Thioredoxin, a small redox protein, posed the problem of how to grip a site made largely of loops, where nonpolar side chains lie among backbone groups that need hydrogen-bonding partners. The target here came from Deinococcus, and the binder was a nanobody. All structures and all effects on binding described below were computed, and none was measured in the laboratory.

Target sequence: MNMHRLNDITFAAGVAEGYTLVDFWAPWCAPCRLIGPVLEELAREYQGRISVAKLNVDESAATALRYRAMSLPTLILFKDGEPVRTTVGAQPKRNLKAMLDSELAQDAD

Starting nanobody: QVQLVESGGGLVQPGRSLRLSCAASGYPVILFVMAWYRQAPGKQRELVASIFFSGSTDYADSVKGRFTISRDNGKNTVYLQMNSLKPEDTAVYYCNVLGSDYWGQGTQVTVSS

Co-folded model of the target and the binder:
Amino acid sequence: MNMHRLNDITFAAGVAEGYTLVDFWAPWCAPCRLIGPVLEELAREYQGRISVAKLNVDESAATALRYRAMSLPTLILFKDGEPVRTTVGAQPKRNLKAMLDSELAQDAD
Amino acid sequence: QVQLVESGGGLVQPGRSLRLSCAASGYPVILFVMAWYRQAPGKQRELVASIFFSGSTDYADSVKGRFTISRDNGKNTVYLQMNSLKPEDTAVYYCNVLGSDYWGQGTQVTVSS
Repeated sequence: MNMHRLNDITFAAGVAEGYTLVDFWAPWCAPCRLIGPVLEELAREYQGRISVAKLNVDESAATALRYRAMSLPTLILFKDGEPVRTTVGAQPKRNLKAMLDSELAQDAD
Repeated sequence: QVQLVESGGGLVQPGRSLRLSCAASGYPVILFVMAWYRQAPGKQRELVASIFFSGSTDYADSVKGRFTISRDNGKNTVYLQMNSLKPEDTAVYYCNVLGSDYWGQGTQVTVSS
């Protein structure tokens, strides 16, 4: 199961509907590489509920600036095109799951 | 968290140059979009220059062509080279992560005859 790659052209459509967790990253960013496998696990565990995508800030500076991803890594959870949660830095899987589960619980239906 | 200390300000005559330094500790500066801001007495703080993860730079129109932001990742330091200084450049200069609400003391630059 592959995470979607987003860029400045595809971003708006990519986060427009439902929940999307977007990883703002760069290939040279060591902490970013540490969380990559965790994000792949989350993509599988939350299939059908939360989409997981990534955006390379070297290729898509405009979107990074628009959403104020000013440090690496930054994760932003979008709901229907709007940012609803942000984490900065490499976080343990349990912290990311807690954030996702909290947001899904608020949307209980 | 990243800690930032500005230095290099001073009193200079118009037309002269200064180089400001922003020494960082705690985290590598390359992981952040770094910026210089300035605030003159009685005015709002304004963005002067920024340097993106890729090394791409952006400048306020009032300083374009005269100021250069750069970084030295080995020294974990961000610089602002200020050439052809004018009295209107007089301000306290701050280094920060772009968009941060936290501010240090800054470094005073005074351009006067």

Residues were numbered sequentially along each chain, without an antibody numbering scheme. In the starting model, the binder's CDR1 loop placed I30 against target W28, L31 against target C29 and F32 against target S71. The backbones of binder L31 and V33 hydrogen-bonded to those of target L72 and M70, respectively. In CDR2, F52 rested on target V57, A61 and L65, and F53 lay among target W28, V57, M70, S71 and L72. Binder V33 and the CDR3 residue L98 also leaned on target M70. Each candidate was made from the current lead, initially this design, and compared with it. All swaps refer to the binder.

The swap F53W was predicted to diminish binding. The phenyl ring had sat among target W28, V57 and M70 to L72, whereas the tryptophan candidate could not be placed reliably on the target. The larger indole may have been too wide for that space.

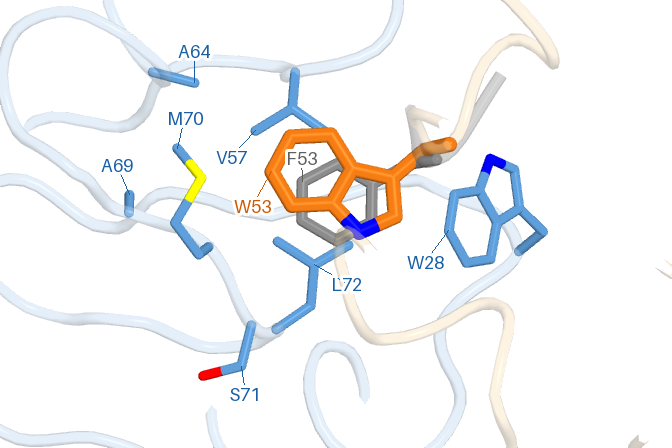
F53W near target W28, V57, M70 and L72, with the old side chain in gray, the new one in orange and target residues in blue. Each close-up shows one of several predicted models, with close polar atoms joined by dashes; the discussion ignores those that don't recur across predictions.

With F53Y, predicted affinity was higher. Tyrosine preserved the ring's contacts and added hydrogen bonds to the backbone of target A69, M70 and S71. Its hydroxyl probably satisfied polar groups that phenylalanine could not, without widening the ring. Elsewhere, binder V97 gained contact with target M70, and binder F52 lost its contact with target V57. This candidate became the current lead.

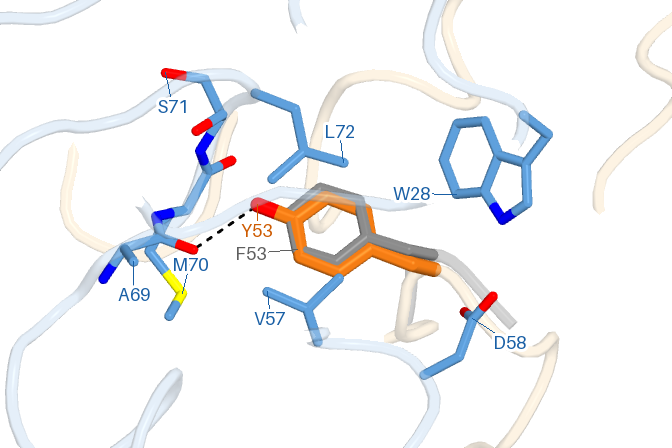
F53Y with target W28, V57 and the stretch from A69 to L72.

I30M left predicted binding essentially unchanged. Methionine lay against target W28 as isoleucine had, so a longer, more flexible chain appeared to offer nothing extra. The current lead kept I30.

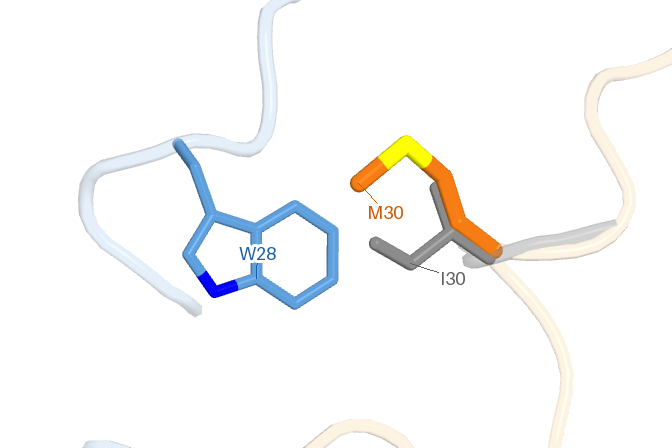
I30M beside target W28.

G99Y, in CDR3, was predicted to boost binding. Glycine had made no persistent contact, while tyrosine rested against target R68 and M70. An aromatic face suits both an arginine side chain and a methionine thioether, and covering this unused surface plausibly explained the gain. Y99 joined Y53 in the current lead.

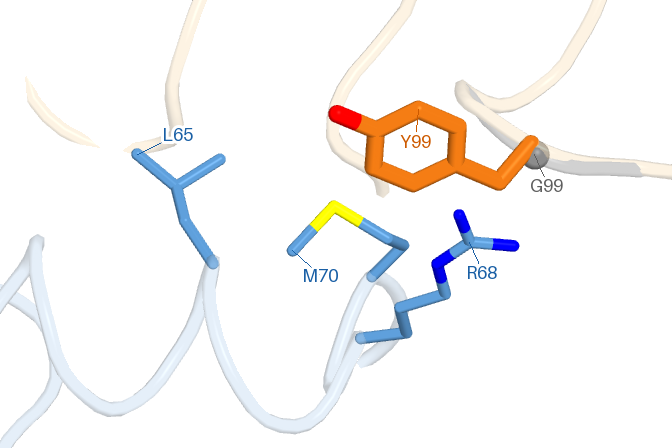
G99Y with target L65, R68 and M70.

The candidate F52L/S54N/L98M ranked far worse. In CDR2, leucine only grazed target A61 and L65, where phenylalanine had sat firmly, and N54 had as little contact with target D58 as serine had. M98 still met target M70, but binder V97 no longer did. New contacts from binder Y27 and L31 to target L72 evidently did not compensate. Looser packing at position 52 was a plausible contributor, although the swaps could not be separated here, and none was kept.

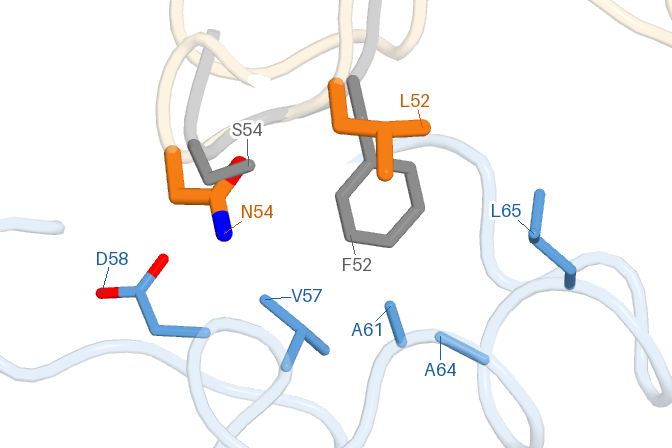
F52L and S54N near target V57, D58, A61 and L65.

Predicted affinity was much lower for L31M/F32Y/Y53M, which gave no dependable model of the complex. In the current lead, L31 touched target C29 and P31, F32 touched target S71, and Y53 supplied both ring packing and hydrogen bonds. Methionine at 53 lacked the ring and the hydroxyl, but the two CDR1 swaps could also have contributed.

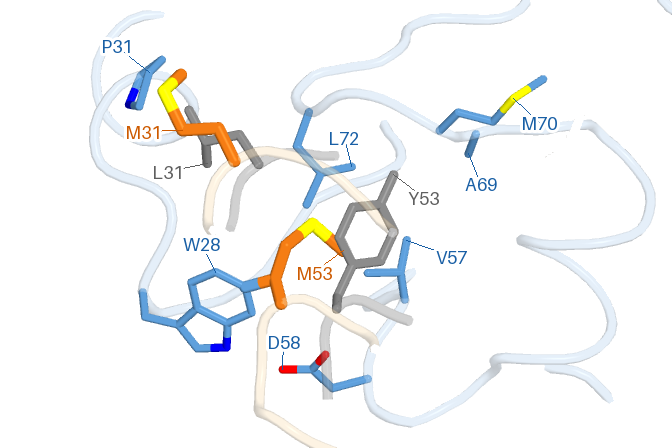
Y53M and L31M near target W28, P31, V57, M70 and L72.

On its own, L31S was predicted to diminish binding sharply. The backbone hydrogen bond to target L72 survived, but the small, polar serine lost leucine's contacts with target C29 and P31. This suggested that the backbone pairing needed support from a sizeable nonpolar side chain.

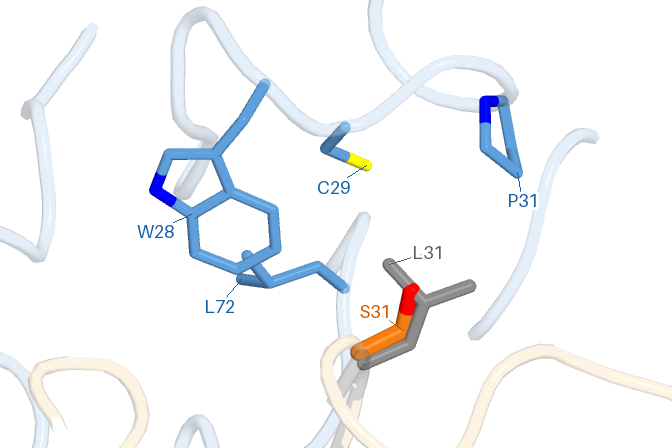
L31S with target W28, C29, P31 and L72.

Y53L also ranked far worse, and its position on the target was uncertain. Leucine could provide neither a flat ring between target W28 and M70 nor hydrogen bonds to the target backbone at A69 to S71. Taken with the tryptophan result, this implied that shape mattered here as well as hydrophobicity.

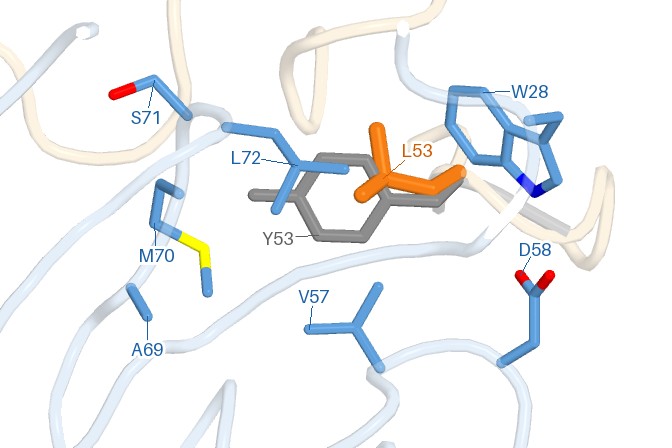
Y53L laid onto the earlier design's pose, with target W28, V57 and A69 to L72.

For I30L/L31K/Y99E, predicted affinity fell steeply, and no reliable binding arrangement emerged. The original residues had covered target W28, C29, P31, R68 and M70. Lysine at 31 would have brought a charge to a nonpolar patch, and glutamate at 99, though opposite in charge to target R68, removed the ring that lay on target M70. These were plausible causes, but no swap was isolated.

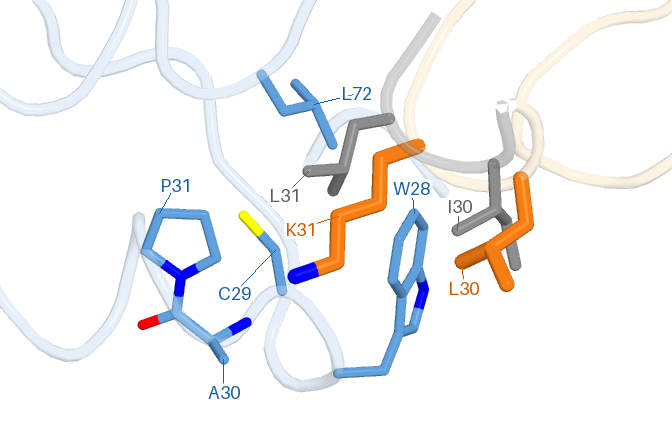
L31K and I30L laid onto the earlier design's pose, near target W28, C29, P31 and L72.

The single swap F52I ranked far worse than the current lead. Phenylalanine had reached the target helix at A61 and L65, while isoleucine made no lasting contact. A short side chain that branches next to the backbone probably could not span the gap.

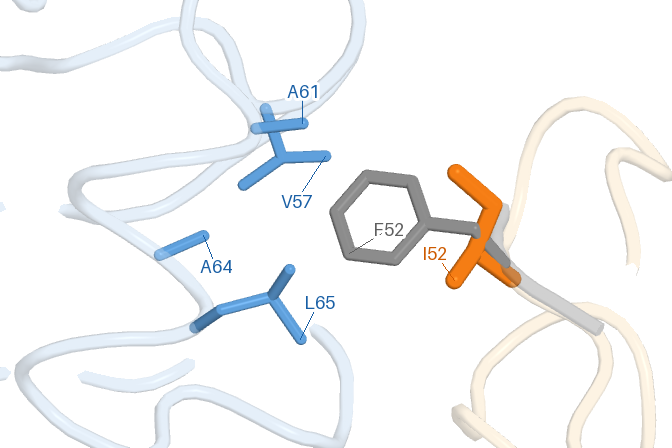
F52I facing target V57, A61, A64 and L65.

F52L alone gave lower predicted affinity, though the loss was smaller than with isoleucine. Leucine held on to target L65 but lost target A61, consistent with a partial substitute for the ring. The larger drop for F52L/S54N/L98M therefore suggested an additional cost from one or both of the accompanying swaps. F52 stayed in the current lead.

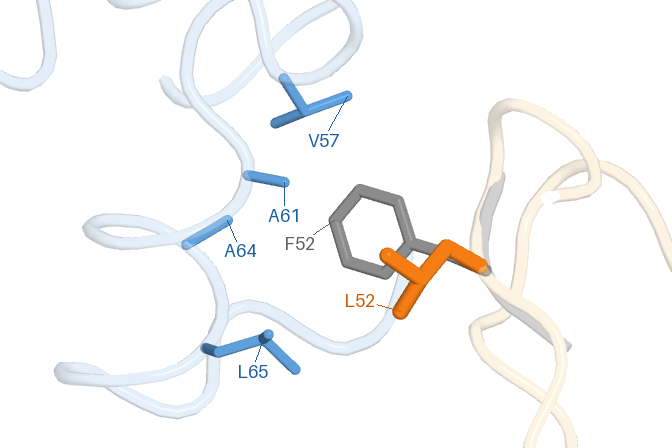
F52L facing target V57, A61, A64 and L65.

L31F ranked about level with the current lead. Phenylalanine retained the contacts with target C29 and P31 and the backbone bond to target L72. It also reached target W28, and binder Y27 gained a hydrogen bond to the backbone of target L72. The position evidently tolerated a larger nonpolar group, but the contacts did not explain why these additions brought no gain. Leucine was retained.

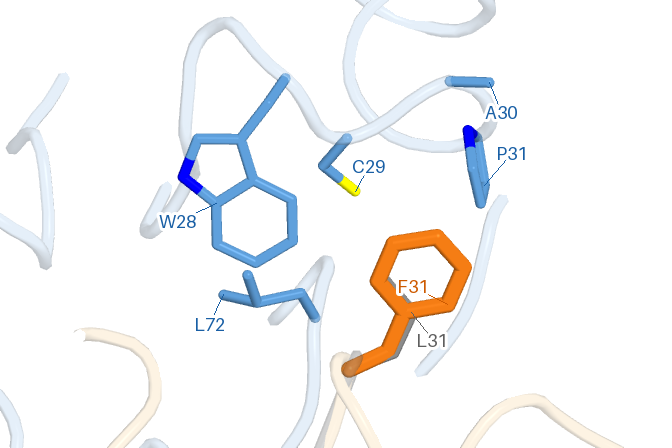
L31F with target W28, C29, P31 and L72.

Y99R was predicted to diminish binding. Arginine still touched target R68 and formed a hydrogen bond to the backbone of target L65, but it gave up tyrosine's contact with target M70. It also placed a positive charge close to that of target R68, so repulsion may have added to the loss of packing.

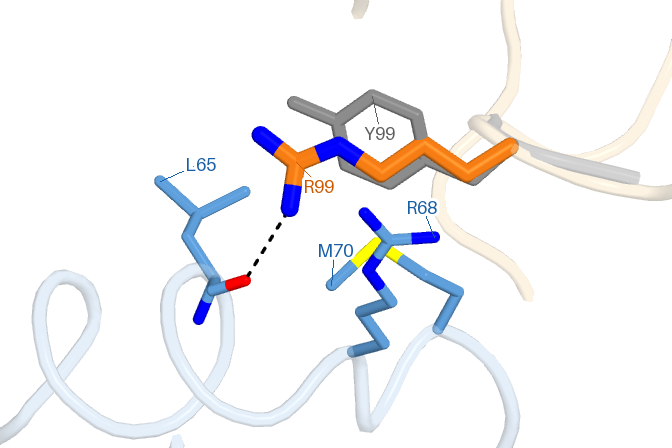
Y99R with target L65, R68 and M70.

Predicted affinity was also lower with Y99L. Leucine lay against target R68 and made a backbone hydrogen bond to it, yet missed target M70, while binder F52 lost contact with target L65. Because this uncharged replacement also fell short, the loss of M70 contact shared with arginine seemed a likely factor. The current lead kept Y99.

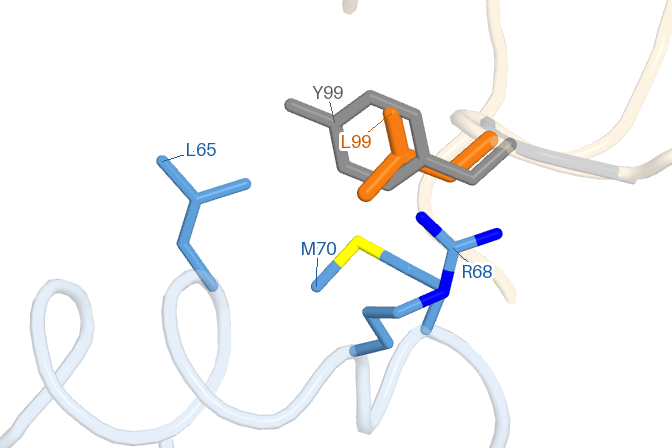
Y99L with target L65, R68 and M70.

The combination I30A/F52Y/D58N was predicted to boost binding. Y52 kept the ring's contacts with target A61 and L65, regained target V57 and hydrogen-bonded to its backbone. Alanine at 30 only brushed target W28, but binder L31 now touched target W28 and L72, and binder Y27 bonded to the backbone of target L72. Binder position 58, in CDR2, made no sustained contact as either aspartate or asparagine. The new hydroxyl at 52 offered an attractive explanation, but the rearranged CDR1 contacts or the removal of a negative charge could also have helped. All three swaps passed into the current lead.

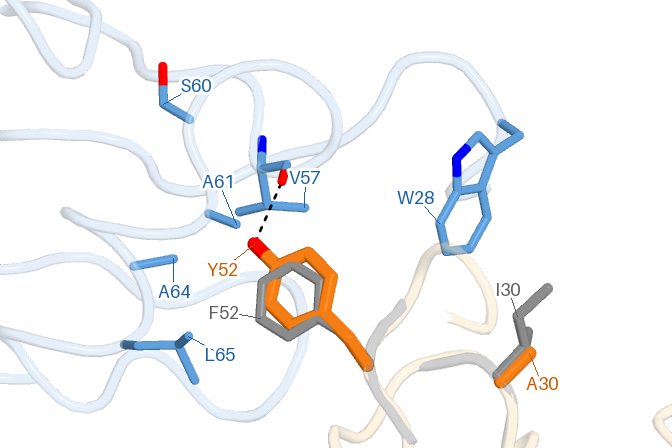
F52Y and I30A with target W28, V57, A61 and L65.

L31K/Y52Q/Y99R ranked far worse and yielded no trustworthy pose. The swaps removed the leucine from target W28, C29, P31 and L72, one tyrosine from target V57, A61 and L65, and another from target R68 and M70. Y99R had already been unfavorable alone in an earlier lead. Polar replacements at the other two positions probably compounded the loss, in unknown shares.

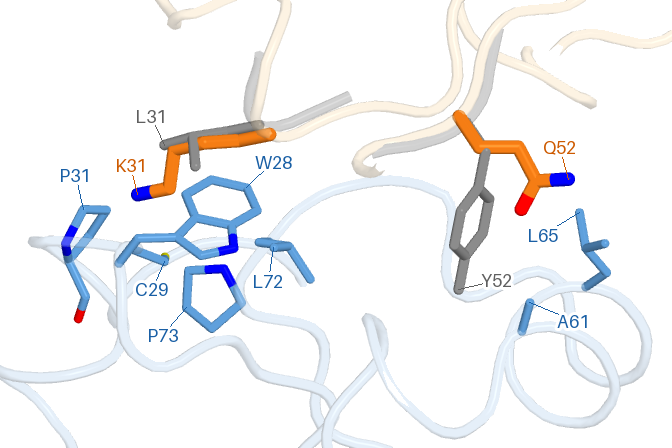
Y52Q and L31K laid onto the earlier design's pose, near target W28, C29, P31, A61 and L65.

With L98F, predicted affinity was much lower. Phenylalanine maintained leucine's contact with target M70 and additionally reached target L65, so the contacts alone did not account for the result. One possibility was crowding, since binder V33, Y53, V97 and Y99 already gathered around the same methionine. L98 was retained.

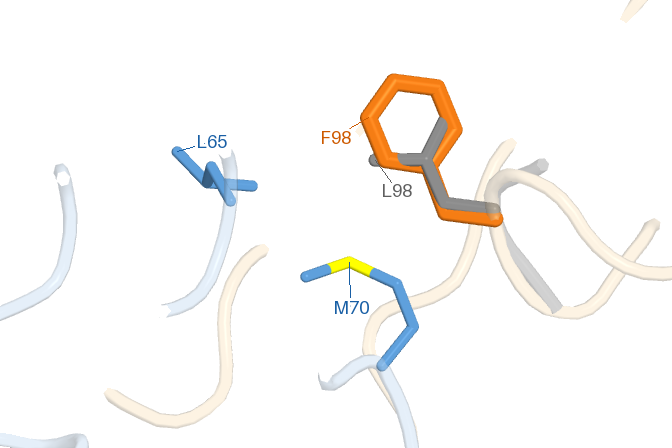
L98F with target L65 and M70.

F32W/Y52L/Y99W was predicted to diminish binding greatly. W32 still met target S71, and W99 still met target R68 and M70. Leucine at 52 kept only target L65, losing target A61 and V57 along with the hydrogen bond. That agreed with the earlier leucine result, although the bulkier tryptophans might have carried costs of their own. The current lead was unchanged.

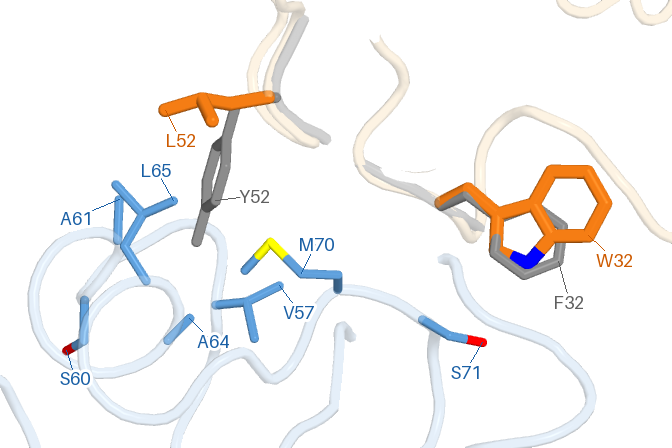
Y52L and F32W near target V57, A61, L65, M70 and S71.

The best design overall carried I30A/F52Y/F53Y/D58N/G99Y. It ranked far better than the starting nanobody, and its interface was modelled with confidence.

Final nanobody: QVQLVESGGGLVQPGRSLRLSCAASGYPVALFVMAWYRQAPGKQRELVASIYYSGSTNYADSVKGRFTISRDNGKNTVYLQMNSLKPEDTAVYYCNVLYSDYWGQGTQVTVSS

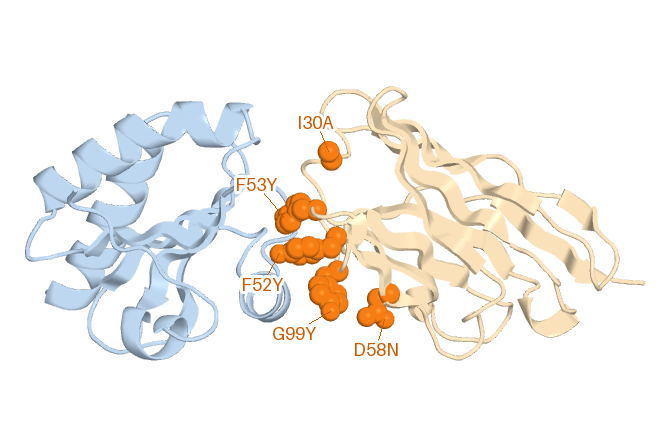
The whole final complex, with the target in pale blue, the binder in pale orange and side chains that differ from the start as orange spheres.

For this target, the predictions favored a binder that paired with the backbone of target M70 and L72 through positions 33 and 31, and surrounded that pairing with well-fitted side chains. Binder position 53 did best as tyrosine, combining ring packing with hydrogen bonds to the target backbone at A69 to S71. Position 52 called for an aromatic ring reaching target A61 and L65, with tyrosine also bonding to target V57, though it was tested only alongside other swaps. Position 99 favored tyrosine across target R68 and M70. Position 31 needed a substantial nonpolar group, leucine or phenylalanine, over target C29 and P31, and leucine suited position 98. Position 30 appeared more forgiving.

The predictions argued against serine at 31, aliphatic replacements for the rings at 52, 53 and 99, and a positive charge beside target R68. They also disfavored extra bulk in the form of tryptophan at 53 or phenylalanine at 98, the latter despite its reaching more of the target.